The target is a bacterial DUF493 domain-containing protein.

Target sequence: METLNDRLEGKQLELEYPCNWCYKVIASEKEALQNAVKDVINERLHKLTDSNSSKTGKYVSMNLDLLVHNEDDRKFIYDALKKHQDIKMVL

Starting antibody Fv, with heavy (HC) and light (LC) chains each numbered sequentially: VH: EVQLVQSGAEVKKPGESLKISCKGSGYNSTDYGIGWVRQMPGKGLEWMGMIYPELSSTYYSEKFKVQVTISADKSISTAYLQWSSLKASDTAMYYCARNDEKKSNSYDYWGQGTLVTVSS VL: DIVMTQTPLSLSVTPGQPASISCRSSQSLVLSSGRTILHWYLQKPGQSPQLLIYEASKRFSGVPDRFSGSGSGTDFTLKISRVEAEDVGVYYCMQSYDRPYTFGQGTKVEIK

Predicted starting complex, target first:
């Protein structure tokens, strides 16, 4: 069960941990995206599934679902995905 | 032929705003990112940030994150680097470069540079 | 941030002799795909940087074969087998393994 952060404008999201979290990850090719997730997530239990492709088919989108243990863990994974040279966008 | 053509040299005073441009030609600009690199007088290269124009996604070095804005107008194949308030320490040469993901995000083509001079 | 350290910072070479430039990263630049995300640039006097070597060892189009790159992990080398007058300038290594991308300090190569 996940609750929405009720802090006002510009404040941090508050979640009950541990919780399942979904990152939407965008790259130019599916294999590059899968390898980028492997670089970041390594052997952690996760699910990586197809998402909507771009309108032009230029980019691939996938959903990365995994259990995150606390706020630092969630932010670390987000930052590591965003840093990766093959990742174009993280939502 | 791939070309990146930057706007001309600027002489500014502290506190003034500035927006410099980088126009790409000879390739499909929606397929590539554009990076911005600073070179202070007599110094090395510093990565400032980049944009993927098609996605409108931007990345900044922490040093520059609040100091500049990177943007693009994909309809005219042009990326921009912008200051709201220049400082004397912003005096430098600024390069744009094309990010080639097929070559592991190396910068394969560079603009000619825009010299920005900020003095009172 | 990944720190890139170049040595030497300056190099004076007799024409026709070899030159070697070292670049060290503060962490491995090898992706799970096996690719090594390290690139070399040359900035000739008064010019923009130009790509020489990408992925540690691959020459960019038009780059003479006297330029070669090697290394993996954290230690990288650019070699010029016979330095020519047109090779003078500042050489930079760059990683694009992670954002922010970072450059080495540069190695100035001169003819003596």

Every structure and every effect on binding described here is computed, not measured.

## Trial 1: LC D98L

Problem: LC D98, in CDR-L3, only grazes target K83 and H84. What does a swap to leucine do?

Solution: Predicted binding is essentially unchanged, and the starting Fv remains the working design. The leucine rests against target K83, but this nonpolar contact seems to offer no net advantage.

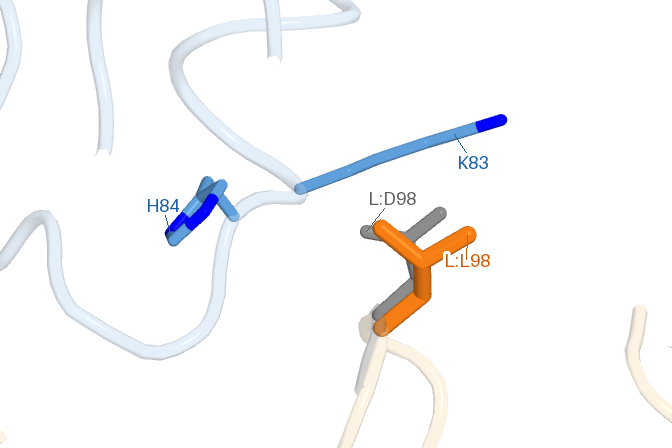
LC D98L beside target K83 and H84, with the old side chain gray, the new one orange and target residues blue. Throughout, dashed lines are the polar contacts of just the one model drawn; some don't hold up in repeat predictions, and the text doesn't count them.

## Trial 2: LC R99W

Problem: LC R99, in CDR-L3, hydrogen-bonds to the backbone of target K82, H84 and I87, while its own backbone pairs with that of target K83. How does tryptophan fare here?

Solution: The swap is predicted to impair binding severely and is dropped. The variant cannot be placed reliably on the target. Arginine can donate hydrogen bonds to several backbone carbonyls at once, which a bulky indole probably cannot imitate.

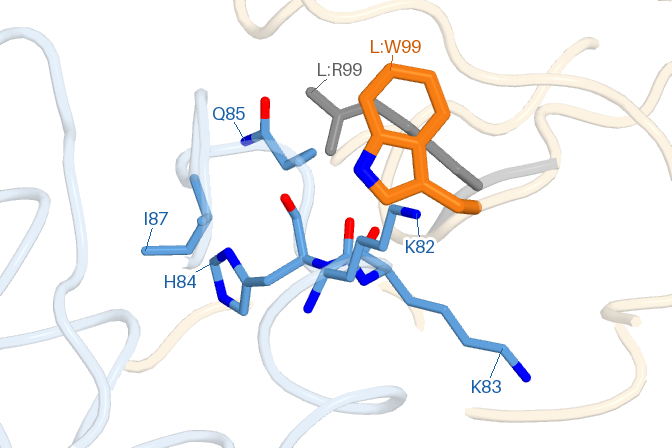
LC R99W laid onto the earlier pose, with target K82, K83, H84, Q85 and I87.

## Trial 3: HC E54P

Problem: HC E54, in CDR-H2, lies against target Y59. What follows when it becomes proline?

Solution: Binding is predicted to weaken, so glutamate stays. No dependable structure of the complex emerges. Proline restricts the backbone and may bend the loop away from a shape that fits the target.

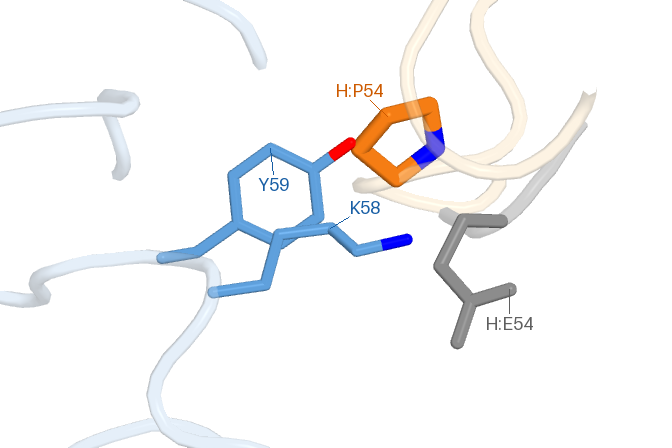
HC E54P superimposed on the earlier pose, near target K58 and Y59.

## Trial 4: HC D31V

Problem: HC D31, in CDR-H1, forms a salt bridge with target K58. What is the effect of valine?

Solution: Valine is predicted to diminish binding and is not kept. The variant's placement is uncertain, but a branched, wholly nonpolar side chain may be a poor neighbor for the charged tip of a lysine.

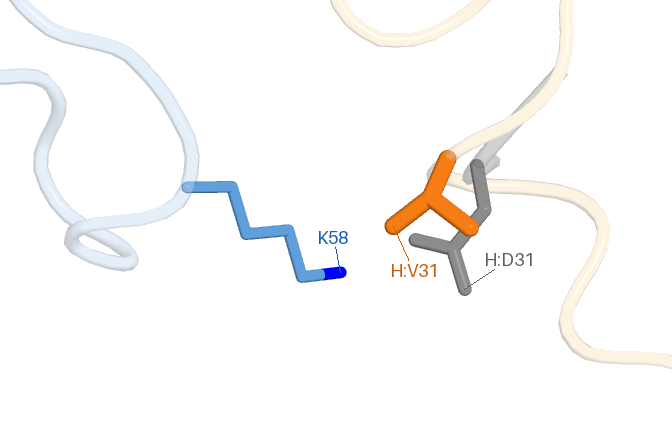
HC D31V with target K58.

## Trial 5: HC N105D

Problem: HC N105, in CDR-H3, hydrogen-bonds to the side chain and backbone of target Q85. How does aspartate compare?

Solution: The modelled interface improves, and HC N105D enters the working design. Aspartate trades those bonds for a salt bridge with target K88. Elsewhere, HC Y52 gains a hydrogen bond to that lysine, and LC Y101 meets target Q85. Positively charged LC R99 now also lies near target K88, so the new acid may help both by pairing directly and by offsetting the crowded positive charge.

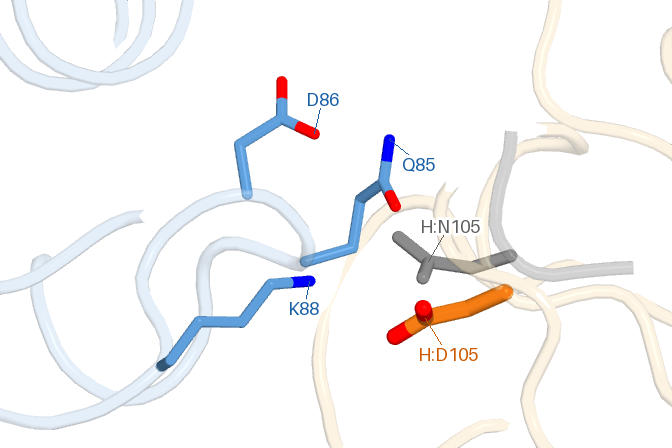
HC N105D among target Q85, D86 and K88.

## Trial 6: HC S56L

Problem: HC S56, in CDR-H2, shares a backbone-to-backbone hydrogen bond with target M1. What happens with leucine in its place?

Solution: Predicted binding holds steady, and serine is retained. Leucine makes no lasting contact with the target, which suggests that the bond to the target's N-terminal residue contributes little.

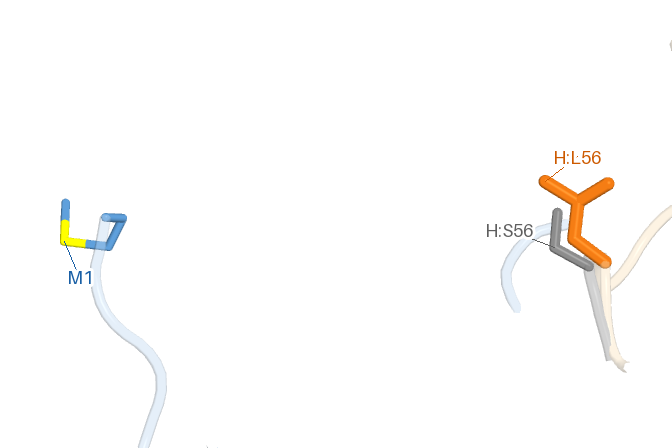
HC S56L with target M1.

## Trial 7: HC Y59G

Problem: HC Y59, in CDR-H2, presses against target K82 and K88 and hydrogen-bonds to the backbone of target I87 and K88. What does glycine do here?

Solution: The modelled interface deteriorates sharply, so tyrosine stays. The Fv no longer has a well-defined position on the target. Glycine removes both a ring that can cover lysine's carbon chain and a hydroxyl that can bond to backbone, probably costing the binder an anchor.

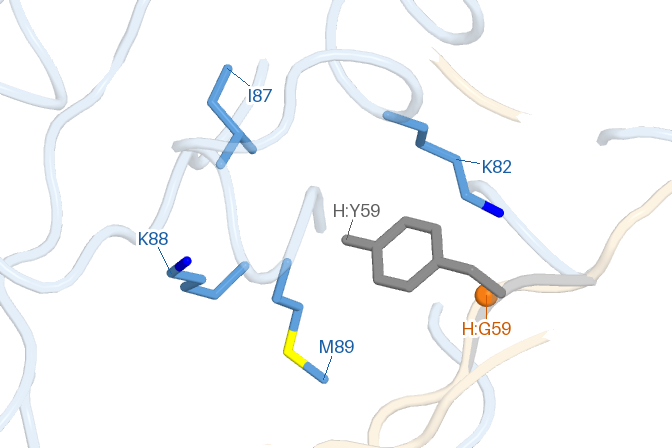
HC Y59G laid onto the earlier pose, with target K82, I87, K88 and M89.

## Trial 8: HC E101D

Problem: HC E101, in CDR-H3, hydrogen-bonds to target S28, forms a salt bridge with target K58 and leans on target K88. What comes of shortening it to aspartate?

Solution: This swap is predicted to strengthen binding and is carried forward. Aspartate keeps the contacts with target S28 and K88 but lacks the salt bridge in this model, so the contacts do not explain the gain. A shorter, less flexible side chain may cost less to hold in place.

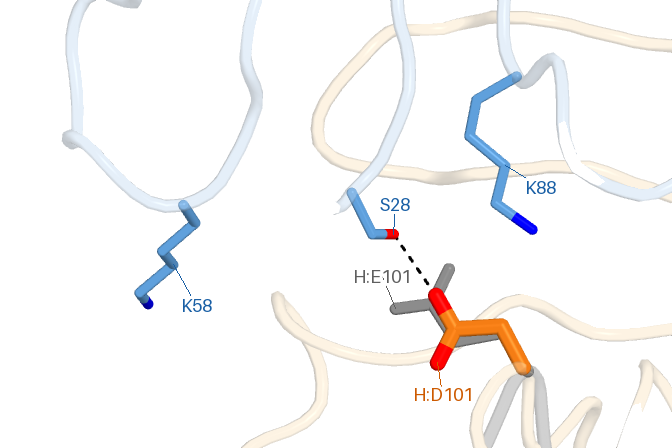
HC E101D with target S28, K58 and K88.

## Trial 9: HC D31H

Problem: In the current working design, HC D31 touches target K58 without a salt bridge. How does histidine fare?

Solution: There is little change in predicted binding, and aspartate remains. Histidine touches the same lysine. Taken with the valine result, this suggests that a negative charge is dispensable here, though polarity or shape may matter.

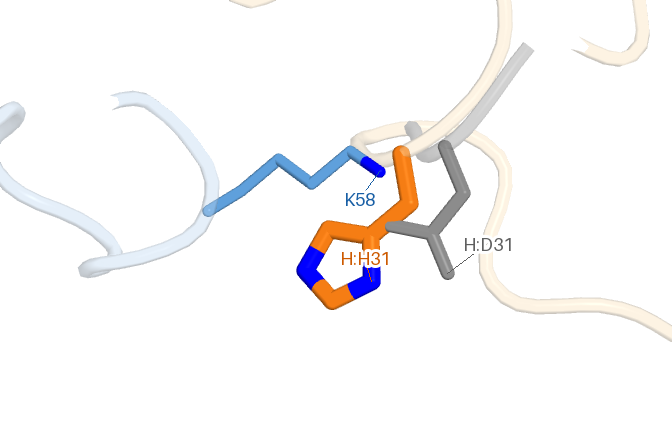
HC D31H beside target K58.

## Trial 10: HC T30S/LC S32P

Problem: HC T30, in CDR-H1, brushes target Y59. LC S32, in CDR-L1, hydrogen-bonds to target D39 through both backbone and side chain. What does HC T30S/LC S32P do?

Solution: Together the swaps are predicted to weaken binding greatly, and neither is kept. HC S30 still brushes target Y59, while LC P32 touches target D39 without hydrogen bonds. LC L31 loses contact with target H84, as does LC D98 with target K83. Proline, lacking both a hydroxyl and a backbone NH, is the likelier cause, although the pair does not isolate it.

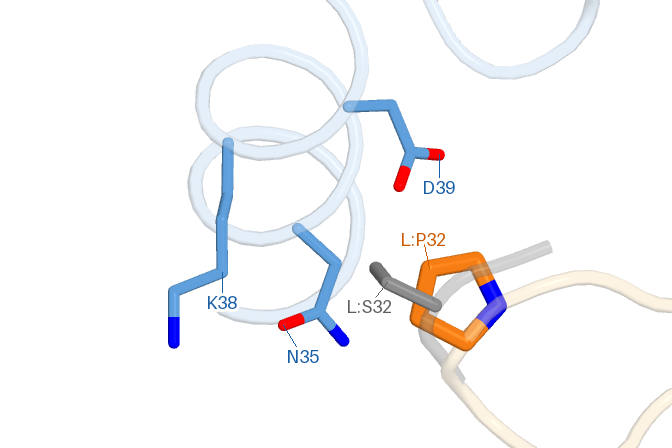
LC S32P near target N35, K38 and D39.

## Trial 11: HC S104T/D105M

Problem: In CDR-H3, HC S104 skims target Q85 and HC D105 forms a salt bridge with target K88. How does HC S104T/D105M compare?

Solution: The modelled interface deteriorates, and the working design stands. Threonine makes no steady contact. Methionine settles against target Q85, to which LC Y101 gains a hydrogen bond. However, the bridge to target K88 disappears, along with one between LC R35 and target D86. HC D31 and LC L31 also lose touch with target K58 and H84, respectively. Lost charge pairing is a plausible reason, but neither swap is tested alone.

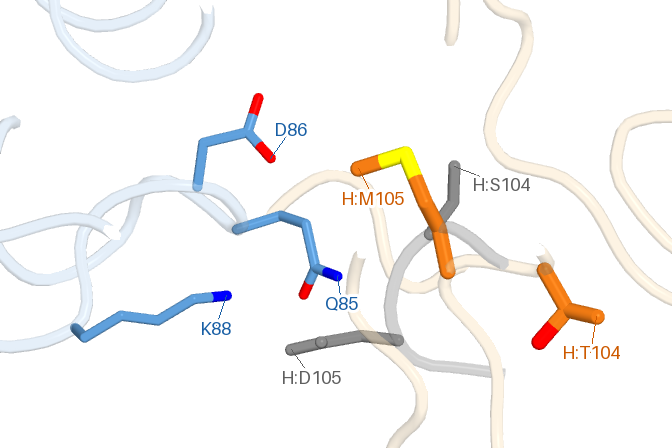
HC S104T/D105M with target Q85, D86 and K88.

## Trial 12: HC S56A/LC R99S

Problem: HC S56 now just reaches target M89, while LC R99 bonds to the backbone of target K82, K83, H84, Q85 and I87. What follows from HC S56A/LC R99S?

Solution: Binding is predicted to diminish steeply, and both swaps are discarded. The model offers no trustworthy arrangement of the complex. Since HC position 56 tolerates leucine, suspicion falls mainly on LC S99, which is probably too short to span arginine's partners.

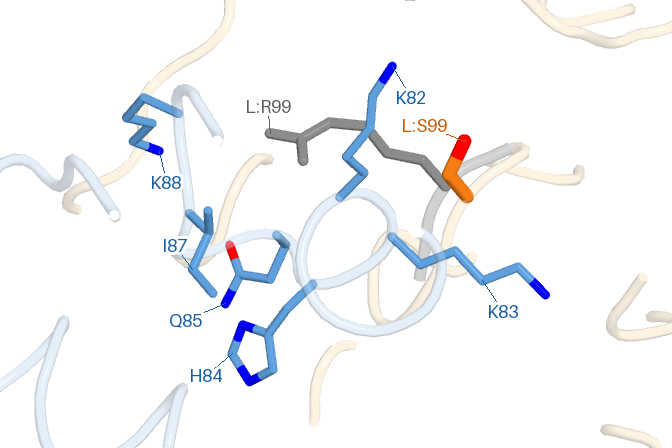
LC R99S superimposed on the earlier pose, with target K82 through Q85, I87 and K88.

## Trial 13: LC S33R/R99Q

Problem: LC S33, in CDR-L1, makes faint contact with target N35, and LC R99 holds the same stretch of target backbone as before. What is the effect of LC S33R/R99Q?

Solution: The pair is predicted to impair binding heavily and is set aside. Its docking is too uncertain to assign contacts. LC S33R may contribute, but every replacement of LC R99 accompanies a large predicted loss, suggesting that even polar glutamine lacks the necessary reach, charge or set of donors.

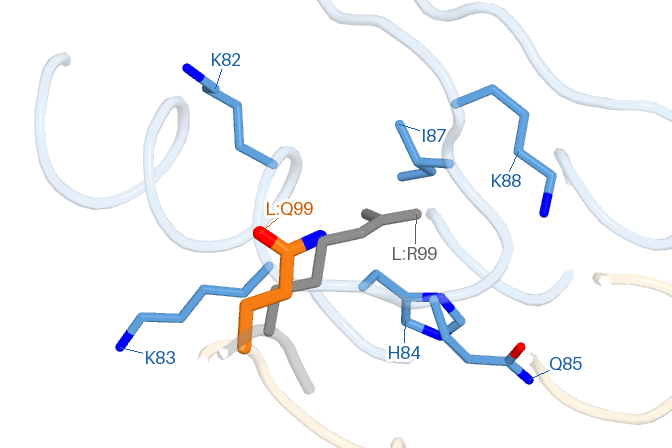
LC R99Q laid onto the earlier pose, with target K82 through Q85, I87 and K88.

## Trial 14: HC N99A/LC L31R

Problem: HC N99, in CDR-H3, has no persistent target contact, and LC L31, in CDR-L1, rests on target H84. What happens with HC N99A/LC L31R?

Solution: The combination is predicted to boost binding, and both swaps join the working design. Alanine likewise has no steady partner. Arginine still rests on target H84, and adds a salt bridge to target D39 and hydrogen bonds to target H84 and Q85. LC R99 also settles against target Q85.

Some contacts lapse: the hydrogen bond from HC Y52 to target K88, the contact of HC D101 with that lysine, and the backbone bond from LC S32 to target D39. Arginine's polar links plausibly outweigh these losses, though an indirect contribution from alanine cannot be excluded.

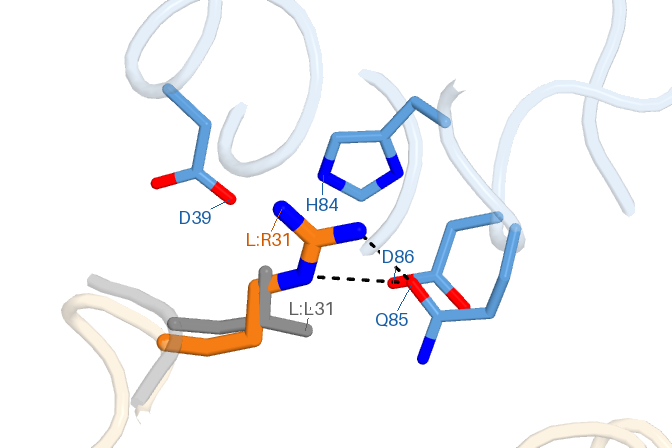
LC L31R among target D39, H84, Q85 and D86.

## Trial 15: HC T30D

Problem: HC T30 sits at the fringe of target K58 and Y59. What does aspartate do there?

Solution: Predicted binding stays level, so threonine is retained. The aspartate only grazes target Y59, apparently too peripheral to matter much. HC D101 gains close contact and a salt bridge with target K88 but also approaches the like-charged target D86, effects that may cancel.

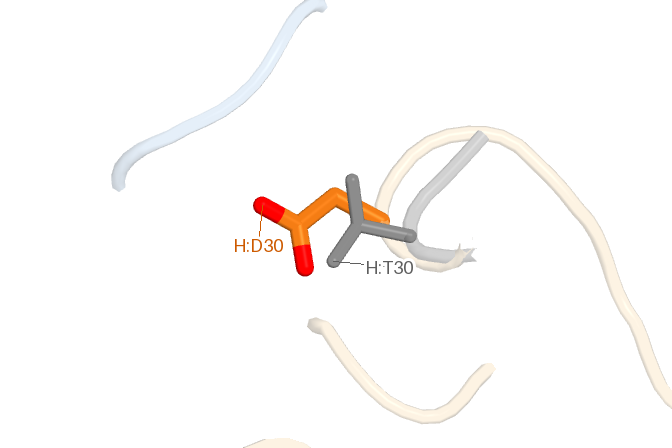
HC T30D, with no target residue near enough to draw.

## Trial 16: HC D31Y/S57K

Problem: HC D31 touches target K58 and now bonds to it through its own backbone. HC S57, in CDR-H2, hydrogen-bonds to the backbone of target K88 and contacts target M89. How does HC D31Y/S57K fare?

Solution: These swaps are predicted to weaken binding and are left out. Tyrosine preserves both contacts with target K58, whereas lysine keeps only the one with target M89. HC Y59 loses its bond to the target I87 backbone and its packing against target K88, and LC R99 eases off target Q85, although LC S32 regains its backbone bond to target D39. A long, positive side chain near target K88 may unsettle CDR-H2, but the tyrosine could share responsibility.

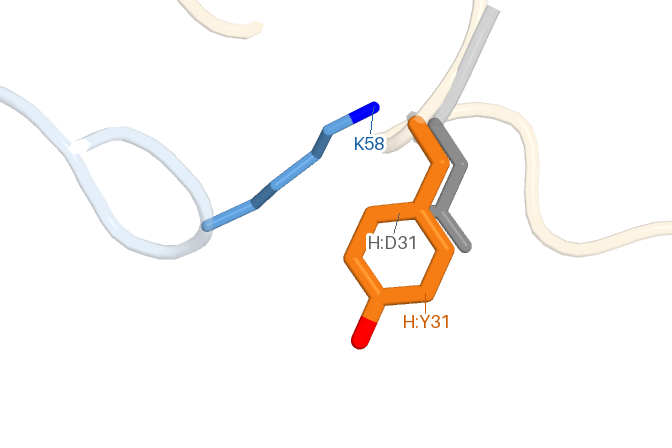
HC D31Y beside target K58.

## Trial 17: HC E54M/LC R31H

Problem: HC E54 lies against target T56 and Y59, while LC R31 links target D39, H84 and Q85. What comes of HC E54M/LC R31H?

Solution: The modelled interface deteriorates, so neither swap is adopted. Methionine keeps glutamate's contacts, and HC L55 gains one with target T56. Histidine, however, only skims target D39, H84, Q85 and D86. Being shorter and mostly neutral, it probably cannot sustain arginine's network, though its effect is not separated from methionine's.

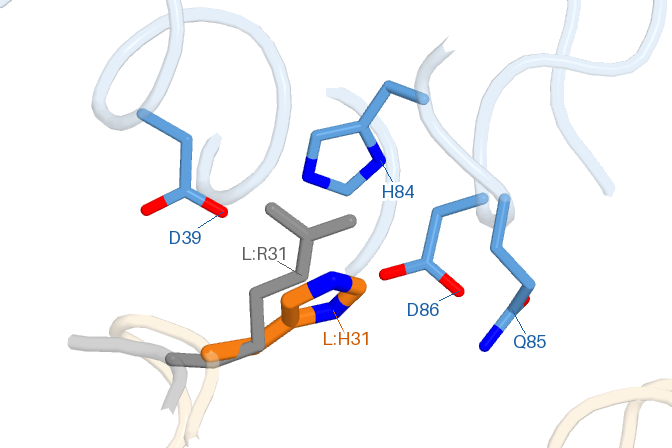
LC R31H with target D39, H84, Q85 and D86.

## What this target wants

The best design overall carries HC N99A/E101D/N105D and LC L31R. Together these swaps are predicted to improve binding greatly over the start, and the interface is modelled with confidence.

Final sequence: VH: EVQLVQSGAEVKKPGESLKISCKGSGYNSTDYGIGWVRQMPGKGLEWMGMIYPELSSTYYSEKFKVQVTISADKSISTAYLQWSSLKASDTAMYYCARADDKKSDSYDYWGQGTLVTVSS VL: DIVMTQTPLSLSVTPGQPASISCRSSQSLVRSSGRTILHWYLQKPGQSPQLLIYEASKRFSGVPDRFSGSGSGTDFTLKISRVEAEDVGVYYCMQSYDRPYTFGQGTKVEIK

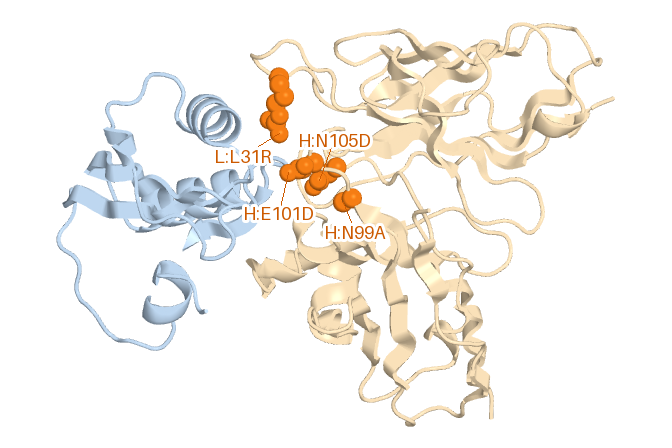
The whole final complex, with the target pale blue, the binder pale orange and side chains that differ from the start as orange spheres.

The predictions favor a binder that grips the target's backbone from K82 to K88. Arginine at LC 99 and tyrosine at HC 59 appear to be the main anchors. Serine at HC 57 adds a backbone hydrogen bond, HC Y52 covers target K88, and nonpolar HC L55 nestles among target I26, Y59, K88 and M89.

Around this core, they favor complementary charges of suitable length. Aspartate at HC 105 pairs with target K88, and aspartate at HC 101 reaches target S28 and, in the final model, K58. Arginine at LC 31, introduced alongside alanine at HC 99, joins LC S32 in engaging target D39. HC K102 and LC R35 pair with target E29 and D86, respectively.

The predictions disfavor replacing either anchor, proline at HC 54 and valine at HC 31. Paired swaps also caution against proline at LC 32, lysine at HC 57, methionine at HC 105 and histidine at LC 31. The single swaps tried at HC 30, HC 56 and LC 98 make little predicted difference.